User: The target is a DUF3783 domain-containing protein from unclassified Bacteroides: MKEVLLYNLNNEKGKRIREVCASLSVSCRDITPADYLETIGALAGIVGYPRRHTPAGPAFGEEMMIFCDFNSDDIYNFLSRSKAAGIAPVHLKAALTPHNVQWNSLQIREELLKEHAAMNGGSAK

The starting nanobody, numbered sequentially along its chain, is: QVQLVESGGGLVQAGGSLRLSCAASESTLSIFNMGWFRQAPGPEREFVATIDISSGRTYYRNSVKGRFTISRDNAKNTVYLQMNNMKPEDTAVYYCAAQRFLPGFEESDYSYWGQGTQVTVSS

Modelled complex:
């Protein structure tokens, strides 16, 4: 099932993002520090990734989105719709892969920060 | 850091075929999207083809549809570009590119690049 996991977007910007999700019939939900140490696969409800009921992880300030069960077309449609709605870019974005599905939210964030820095602020216009 | 190494470039007659390979330094299962760009004389690299590594879904520039096929072999951490019915207009340096987390159709969308391999199509 297509789903967008939202981080640090429990605000007006996030409301607009959730409206984009609704317009595309895509599920979305906010992830809080209570869930940061669970695998992304567990948060996405993927078979083989049970919740481990981990302790809360440390909070962070960056906005982030994780696209679950999205292909390239799905991501472009979502980003195009968000841009057309006037929503400012979320700089930390990732789609799931067979390797990163095993990571927790803090691990994905760390790798996205590395990649974003390598791209000189990225392409998130 | 993902390192990408292209191979398979060379000289081919118009109408001929060539297969490019791009080997990744880490498992392609850790990469969301890989693809090929090309640069003829001029400043810009143009999109040729990409593949979503997990789903196998492919995307092509219109001018190569039906002639070029991108594929992957995750066991070898390699992506291929089979180029058939080649035309002089296909002459360029071909670059492999990868993005670990997102798709891309433009040069600025990709974080990792190979060194390029020359493809020359003679008339």
């Amino acid at each position: 099932m297509k789903e967008v996991l939202l981080y640090n977007l429990n605000n007006e910007k996030g409301k607009r993002i959730r409206e984009v999700c609704a317009s595309l019939s895509v599920s979305c939900r906010d992830i809080t520090p209570a869930d940061y140490l669970e695998t992304i696969g567990a948060l996405a409800g993927i078979v083989g990734y049970p919740r481990r009921h981990t302790p809360a992880g440390p909070a962070f300030g960056e906005e982030m989105m994780i696209f679950c069960d999205f292909n390239s077309d799905d991501i472009y449609n979502f980003l195009s719709r968000s841009k057309a709605a006037g929503i400012a870019p979320v700089h930390l974005k990732a789609a799931l892969t067979p390797h990163n599905v095993q990571w927790n939210s803090l691990q994905i964030r760390e790798e996205l920060l590395k990649e974003h820095a390598a791209m000189n602020g990225g392409s998130a216009k | 850091q993902v390192q990408l190494v292209e191979s398979g470039g060379g000289l081919v007659q118009a109408g001929g075929s060539l297969r490019l390979s791009c080997a990744a330094s880490e498992s392609t299962l850790s990469i969301f999207n890989m693809g090929w760009f090309r640069q003829a004389p001029g400043p810009e690299r143009e999109f040729v083809a990409t593949i979503d590594i997990s789903s196998g879904r492919t995307y092509y520039r219109n001018s190569v549809k039906g002639r070029f096929t991108i594929s992957r072999d995750n066991a070898k951490n390699t992506v291929y570009l089979q180029m058939n019915n080649m035309k002089p207009e296909d002459t360029a340096v071909y670059y492999c590119a990868a993005q670990r987390f997102l798709p891309g159709f433009e040069e600025s969308d990709y974080s990792y690049w190979g060194q390029g391999t020359q493809v020359t199509v003679s008339s």

Expert: All structures and outcomes here are computed predictions, not measurements.

User: The first round swaps the binder's arginine 57 to glycine and phenylalanine 101 to proline. What happens?

Expert: In CDR2, Arg57 touches target Asn71 and forms a salt bridge with Asp73. In CDR3, Phe101 lies against target Ala94, Trp103, Glu111, Leu112 and Glu115, and hydrogen-bonds backbone to backbone with Ala95. The variant ranks far lower than its parent, the starting design, and has no reliable pose. Glycine cannot form the bridge and proline lacks a backbone NH, so either could be responsible.

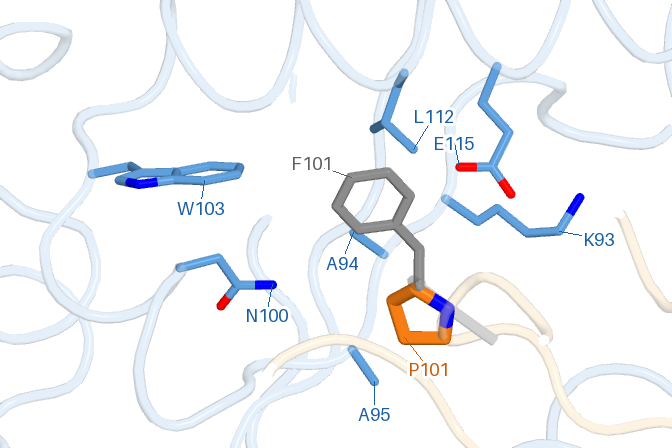
Phenylalanine 101 (gray) to proline (orange), overlaid on the parent's pose, with target residues including Ala95, Trp103 and Leu112 in blue. Dashes in these pictures mark polar contacts in a single prediction; some don't hold up in repeat predictions, and the text doesn't count them.

User: What about isoleucine 31 to tyrosine with aspartate 52 to leucine?

Expert: Ile31 in CDR1 grazes target Thr97, while Asp52 in CDR2 hydrogen-bonds to target Ser72's side chain and backbone. The pair is far inferior by the score, with no dependable placement. Leucine's side chain cannot make those bonds, though the bulky tyrosine may also matter.

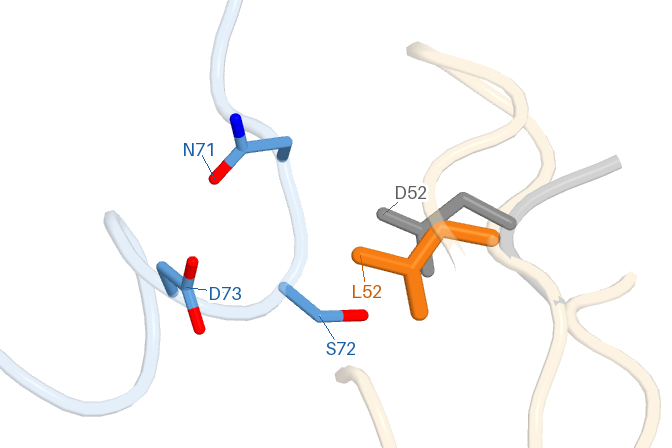
Aspartate 52 to leucine, overlaid on the parent's pose beside target Asn71, Ser72 and Asp73.

User: And serine 111 to asparagine?

Expert: Ser111 in CDR3 hydrogen-bonds to target Glu115. This swap ranks higher, and the variant becomes the parent. Asn111 keeps the bond and also touches target Met119, so its longer reach probably helps.

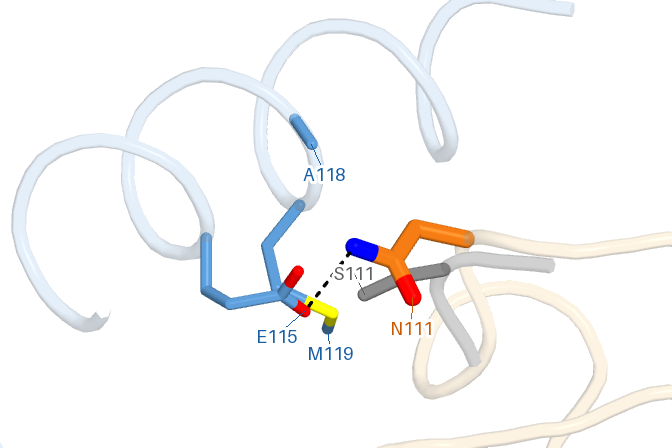
Serine 111 to asparagine, near target Glu115, Ala118 and Met119.

User: How does aspartate 52 to histidine fare?

Expert: Asp52 rests against target Ser72 and hydrogen-bonds to it. Histidine ranks far lower. It touches only target Asn71, and the backbone bond between binder Leu29 and target His99 is among the contacts lost elsewhere. The ring probably fits poorly and shifts the binder.

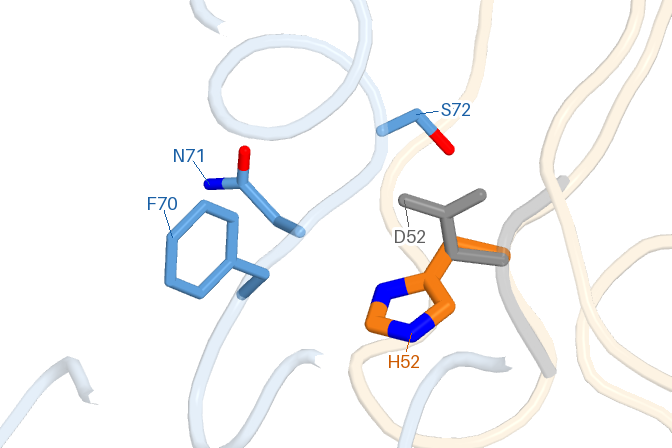
Aspartate 52 to histidine, near target Phe70, Asn71 and Ser72.

User: What of phenylalanine 101 to methionine with leucine 102 to phenylalanine?

Expert: Phe101 occupies the patch around target Trp103 and Leu112, and its CDR3 neighbor Leu102 meets target Lys93. Superior by the score, this variant is the new parent. Met101 keeps the backbone bond to target Ala95 and reaches Ile108, giving up Ala94 and Glu115, while Phe102 stays against target Lys93. Binder Asn33 also gains a hydrogen bond to target Ser72. Flexible methionine may fit the patch better, but neither swap can be credited alone.

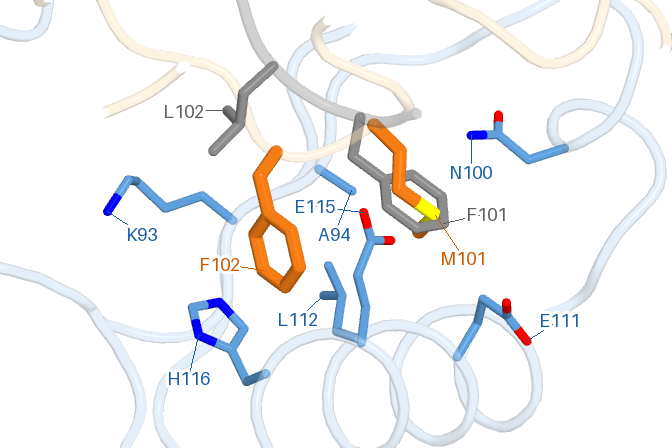
Phenylalanine 101 to methionine and leucine 102 to phenylalanine, near target Lys93, Glu111, Leu112 and Glu115.

User: Next is serine 54 to glutamate with tyrosine 59 to phenylalanine.

Expert: Both sit in CDR2, where Ser54 touches target Pro98 and Tyr59 hydrogen-bonds to target Ser72 and Asp73. The result ranks far lower, and no trustworthy pose emerges. Losing the tyrosine hydroxyl or crowding a charge against the proline could explain it.

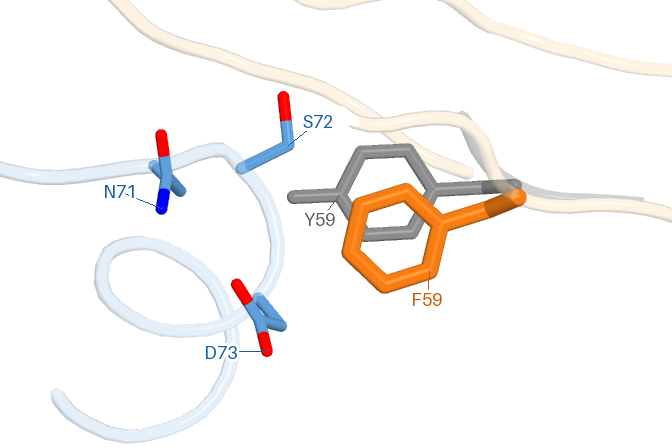
Tyrosine 59 to phenylalanine, overlaid on the parent's pose beside target Asn71, Ser72 and Asp73.

User: What does serine 27 to asparagine do?

Expert: Ser27 in CDR1 only brushes target His99. The swap is inferior by the score. Asn27 finds no lasting contact, and hydrogen bonds vanish from binder Leu29 to target His99 and from binder Ser55 to target Asn71. That suggests a shift in how the loops sit.

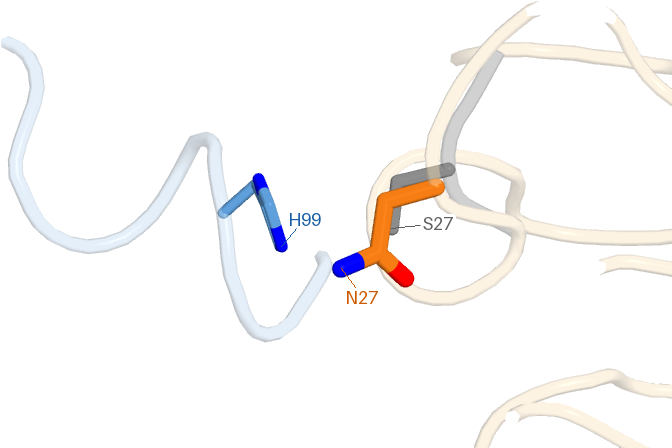
Serine 27 to asparagine, near target His99.

User: What happens with glycine 104 to aspartate and tyrosine 112 to arginine?

Expert: Both lie in CDR3, where Gly104 grazes target Ile75 and Leu79, and Tyr112 hydrogen-bonds to target Glu115. Far inferior by the score, the variant lacks a credible pose. Aspartate may put a charge against those hydrophobic residues, or arginine may fail to stand in for the tyrosine, but the two effects cannot be separated.

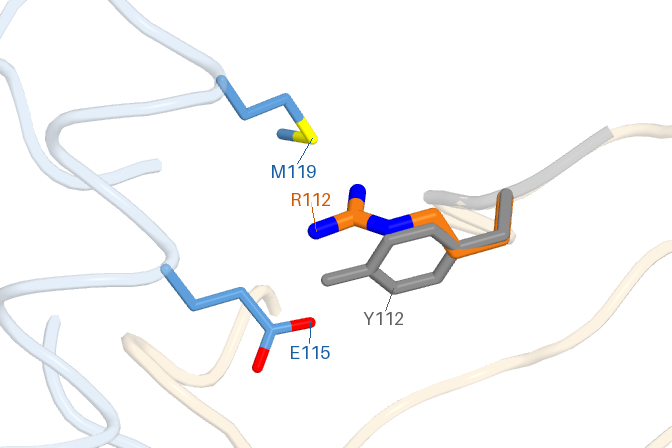
Tyrosine 112 to arginine, overlaid on the parent's pose beside target Glu115 and Met119.

User: And leucine 29 to tryptophan with tyrosine 59 to phenylalanine?

Expert: Leu29 in CDR1 leans on target Pro98 and bonds to the His99 backbone, and Tyr59 bonds to target Ser72 and Asp73. This pair ranks far lower and cannot be placed reliably. Both rounds with Phe59 fare badly, which casts suspicion on the missing hydroxyl without isolating it.

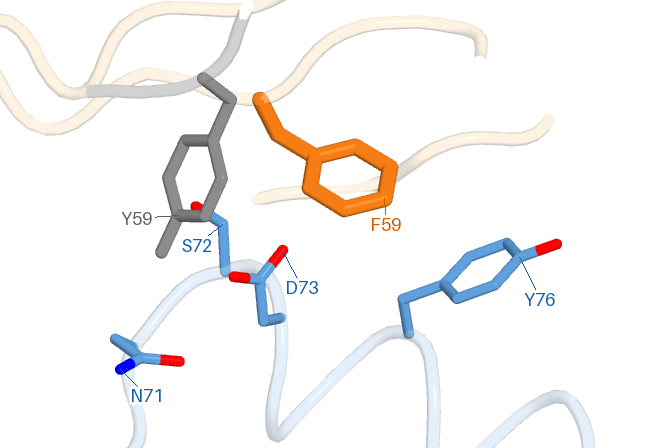
Tyrosine 59 to phenylalanine, near target Asn71, Ser72, Asp73 and Tyr76.

User: How about isoleucine 31 to threonine with tyrosine 110 to threonine?

Expert: Ile31 lightly touches target Thr97, and Tyr110 in CDR3 has no consistent target partner. By the score, the variant is far inferior, and its pose is uncertain. The contacts do not explain this.

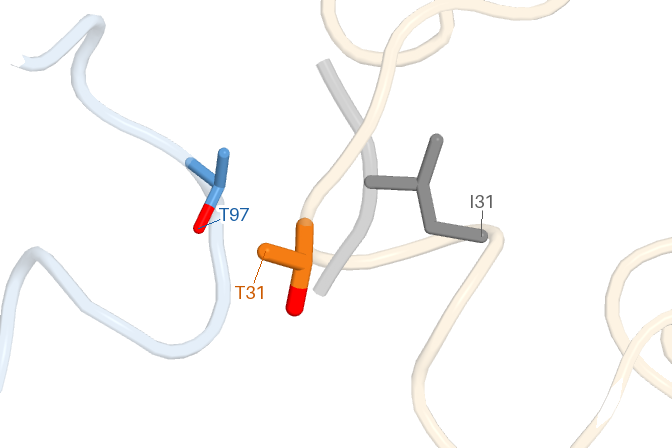
Isoleucine 31 to threonine, overlaid on the parent's pose beside target Thr97.

User: What comes of aspartate 52 to lysine with tyrosine 112 to glycine?

Expert: Asp52 sits against target Asn71 and bonds to Ser72, while Tyr112 bonds to target Glu115. Together the swaps rank far lower, leaving no convincing pose. Neither new residue is likely to reproduce the old hydrogen bonds.

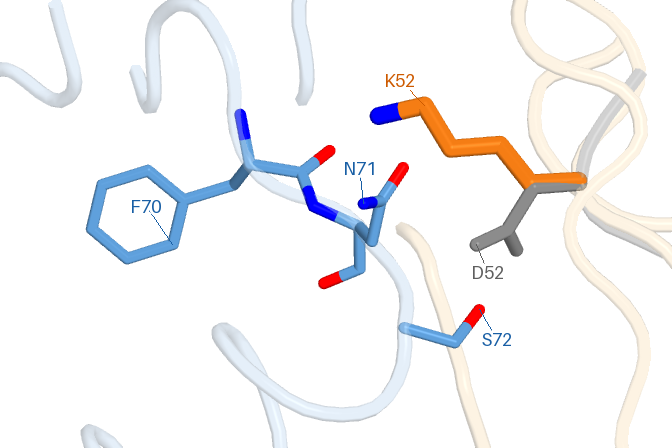
Aspartate 52 to lysine, overlaid on the parent's pose beside target Phe70, Asn71 and Ser72.

User: And aspartate 52 to glutamine with serine 55 to threonine?

Expert: Asp52 bonds to target Ser72, and Ser55, also in CDR2, to target Asn71. The combination is far inferior by the score. Gln52 bonds to the backbone of target Phe70 instead, Thr55 makes no stable contact, and binder Tyr59 loses its bond to target Ser72. The new bond apparently cannot replace that network.

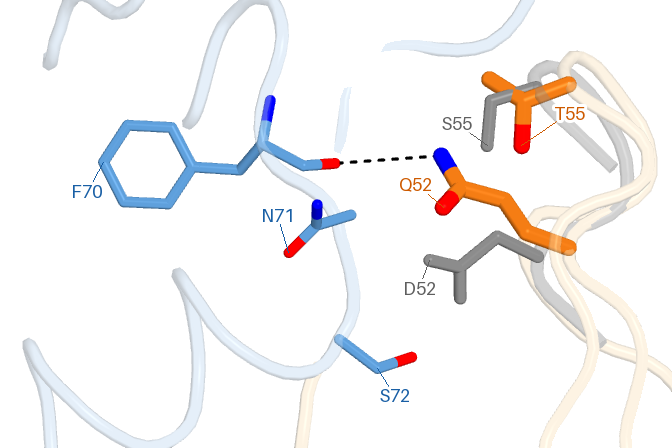
Aspartate 52 to glutamine and serine 55 to threonine, near target Phe70, Asn71 and Ser72.

User: What about aspartate 52 to arginine with serine 55 to threonine?

Expert: The same bonds to target Ser72 and Asn71 are at stake. This variant ranks far lower than the parent, without a settled pose. Arginine is long and positive, and the site probably prefers a short hydrogen-bond acceptor, though Thr55 may contribute.

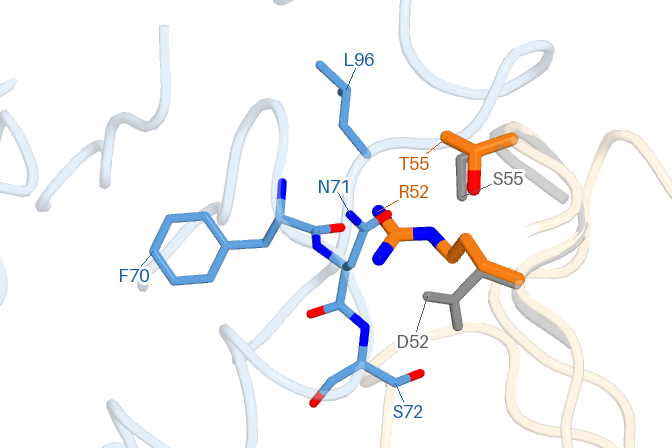
Aspartate 52 to arginine and serine 55 to threonine, overlaid on the parent's pose beside target Phe70, Asn71, Ser72 and Leu96.

User: How does phenylalanine 102 to valine do?

Expert: Phe102 lies against target Lys93. Valine ranks about level, so the parent stays. Val102 only skims target Lys93, Leu112 and Glu115, suggesting that a large side chain is dispensable here.

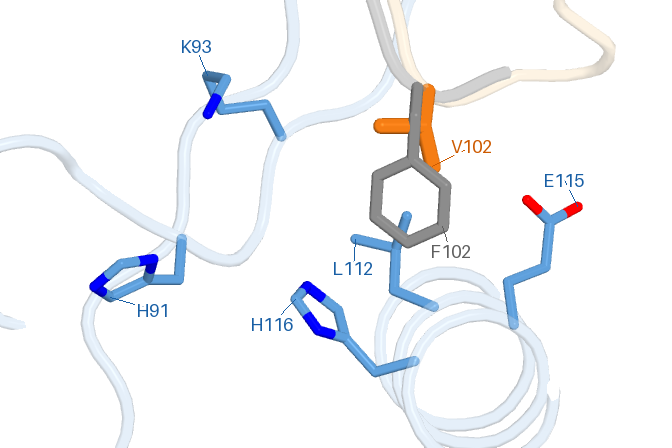
Phenylalanine 102 to valine, near target Lys93, Leu112 and Glu115.

User: And serine 30 to valine with tyrosine 110 to leucine?

Expert: Ser30 in CDR1 touches target His99, while Tyr110 has no regular target contact. The pair ranks far lower, with no clear placement. Branched valine may crowd the histidine, or Tyr110 may support its own loop, but the contacts cannot decide.

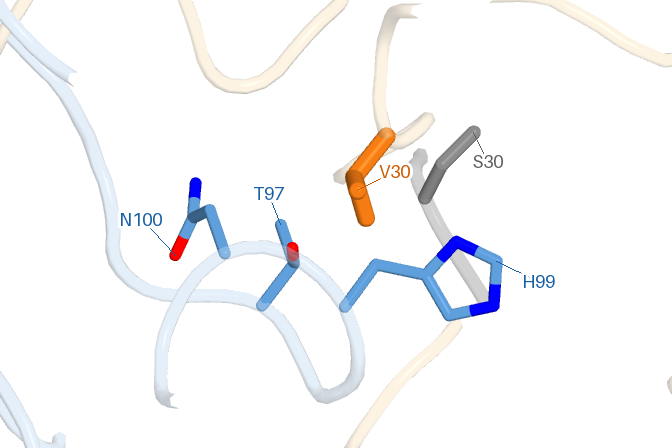
Serine 30 to valine, overlaid on the parent's pose beside target Thr97, His99 and Asn100.

User: Which design is best overall?

Expert: It carries serine 111 to asparagine, phenylalanine 101 to methionine and leucine 102 to phenylalanine, and ranks far higher than the start, with a confidently predicted interface: QVQLVESGGGLVQAGGSLRLSCAASESTLSIFNMGWFRQAPGPEREFVATIDISSGRTYYRNSVKGRFTISRDNAKNTVYLQMNNMKPEDTAVYYCAAQRMFPGFEESDYNYWGQGTQVTVSS

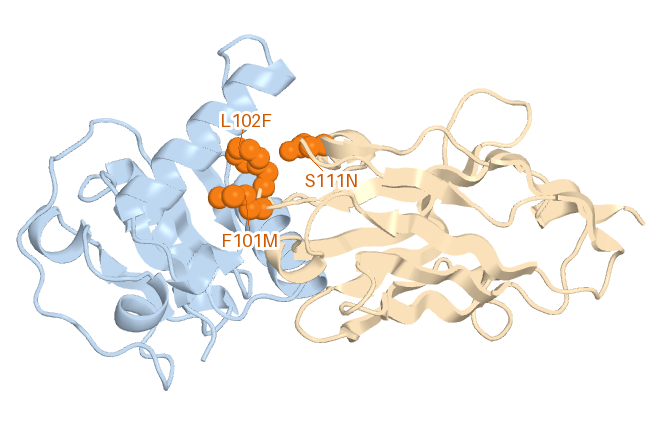
The whole complex, with the target pale blue, the binder pale orange and the changed side chains as orange spheres.

User: What does this target want from a binder?

Expert: The predictions favor a polar CDR2, with Asp52, Ser55, Arg57 and Tyr59 bonding to target Asn71, Ser72 and Asp73. In CDR3, they favor a hydrophobic residue 101 against target Trp103 and Leu112, its backbone free to pair with target Ala95, while position 102 accepts phenylalanine or valine. Binder Arg100, Asn111 and Tyr112 offer positive charge or hydrogen bonds to target Glu115, and CDR1's Leu29 pairs with the backbone of target His99.

The clearest thing to avoid is replacing binder Asp52, followed by asparagine at 27. Paired swaps also argue, less directly, against proline at 101 and against disturbing Ile31, Tyr59, Tyr110 or Tyr112.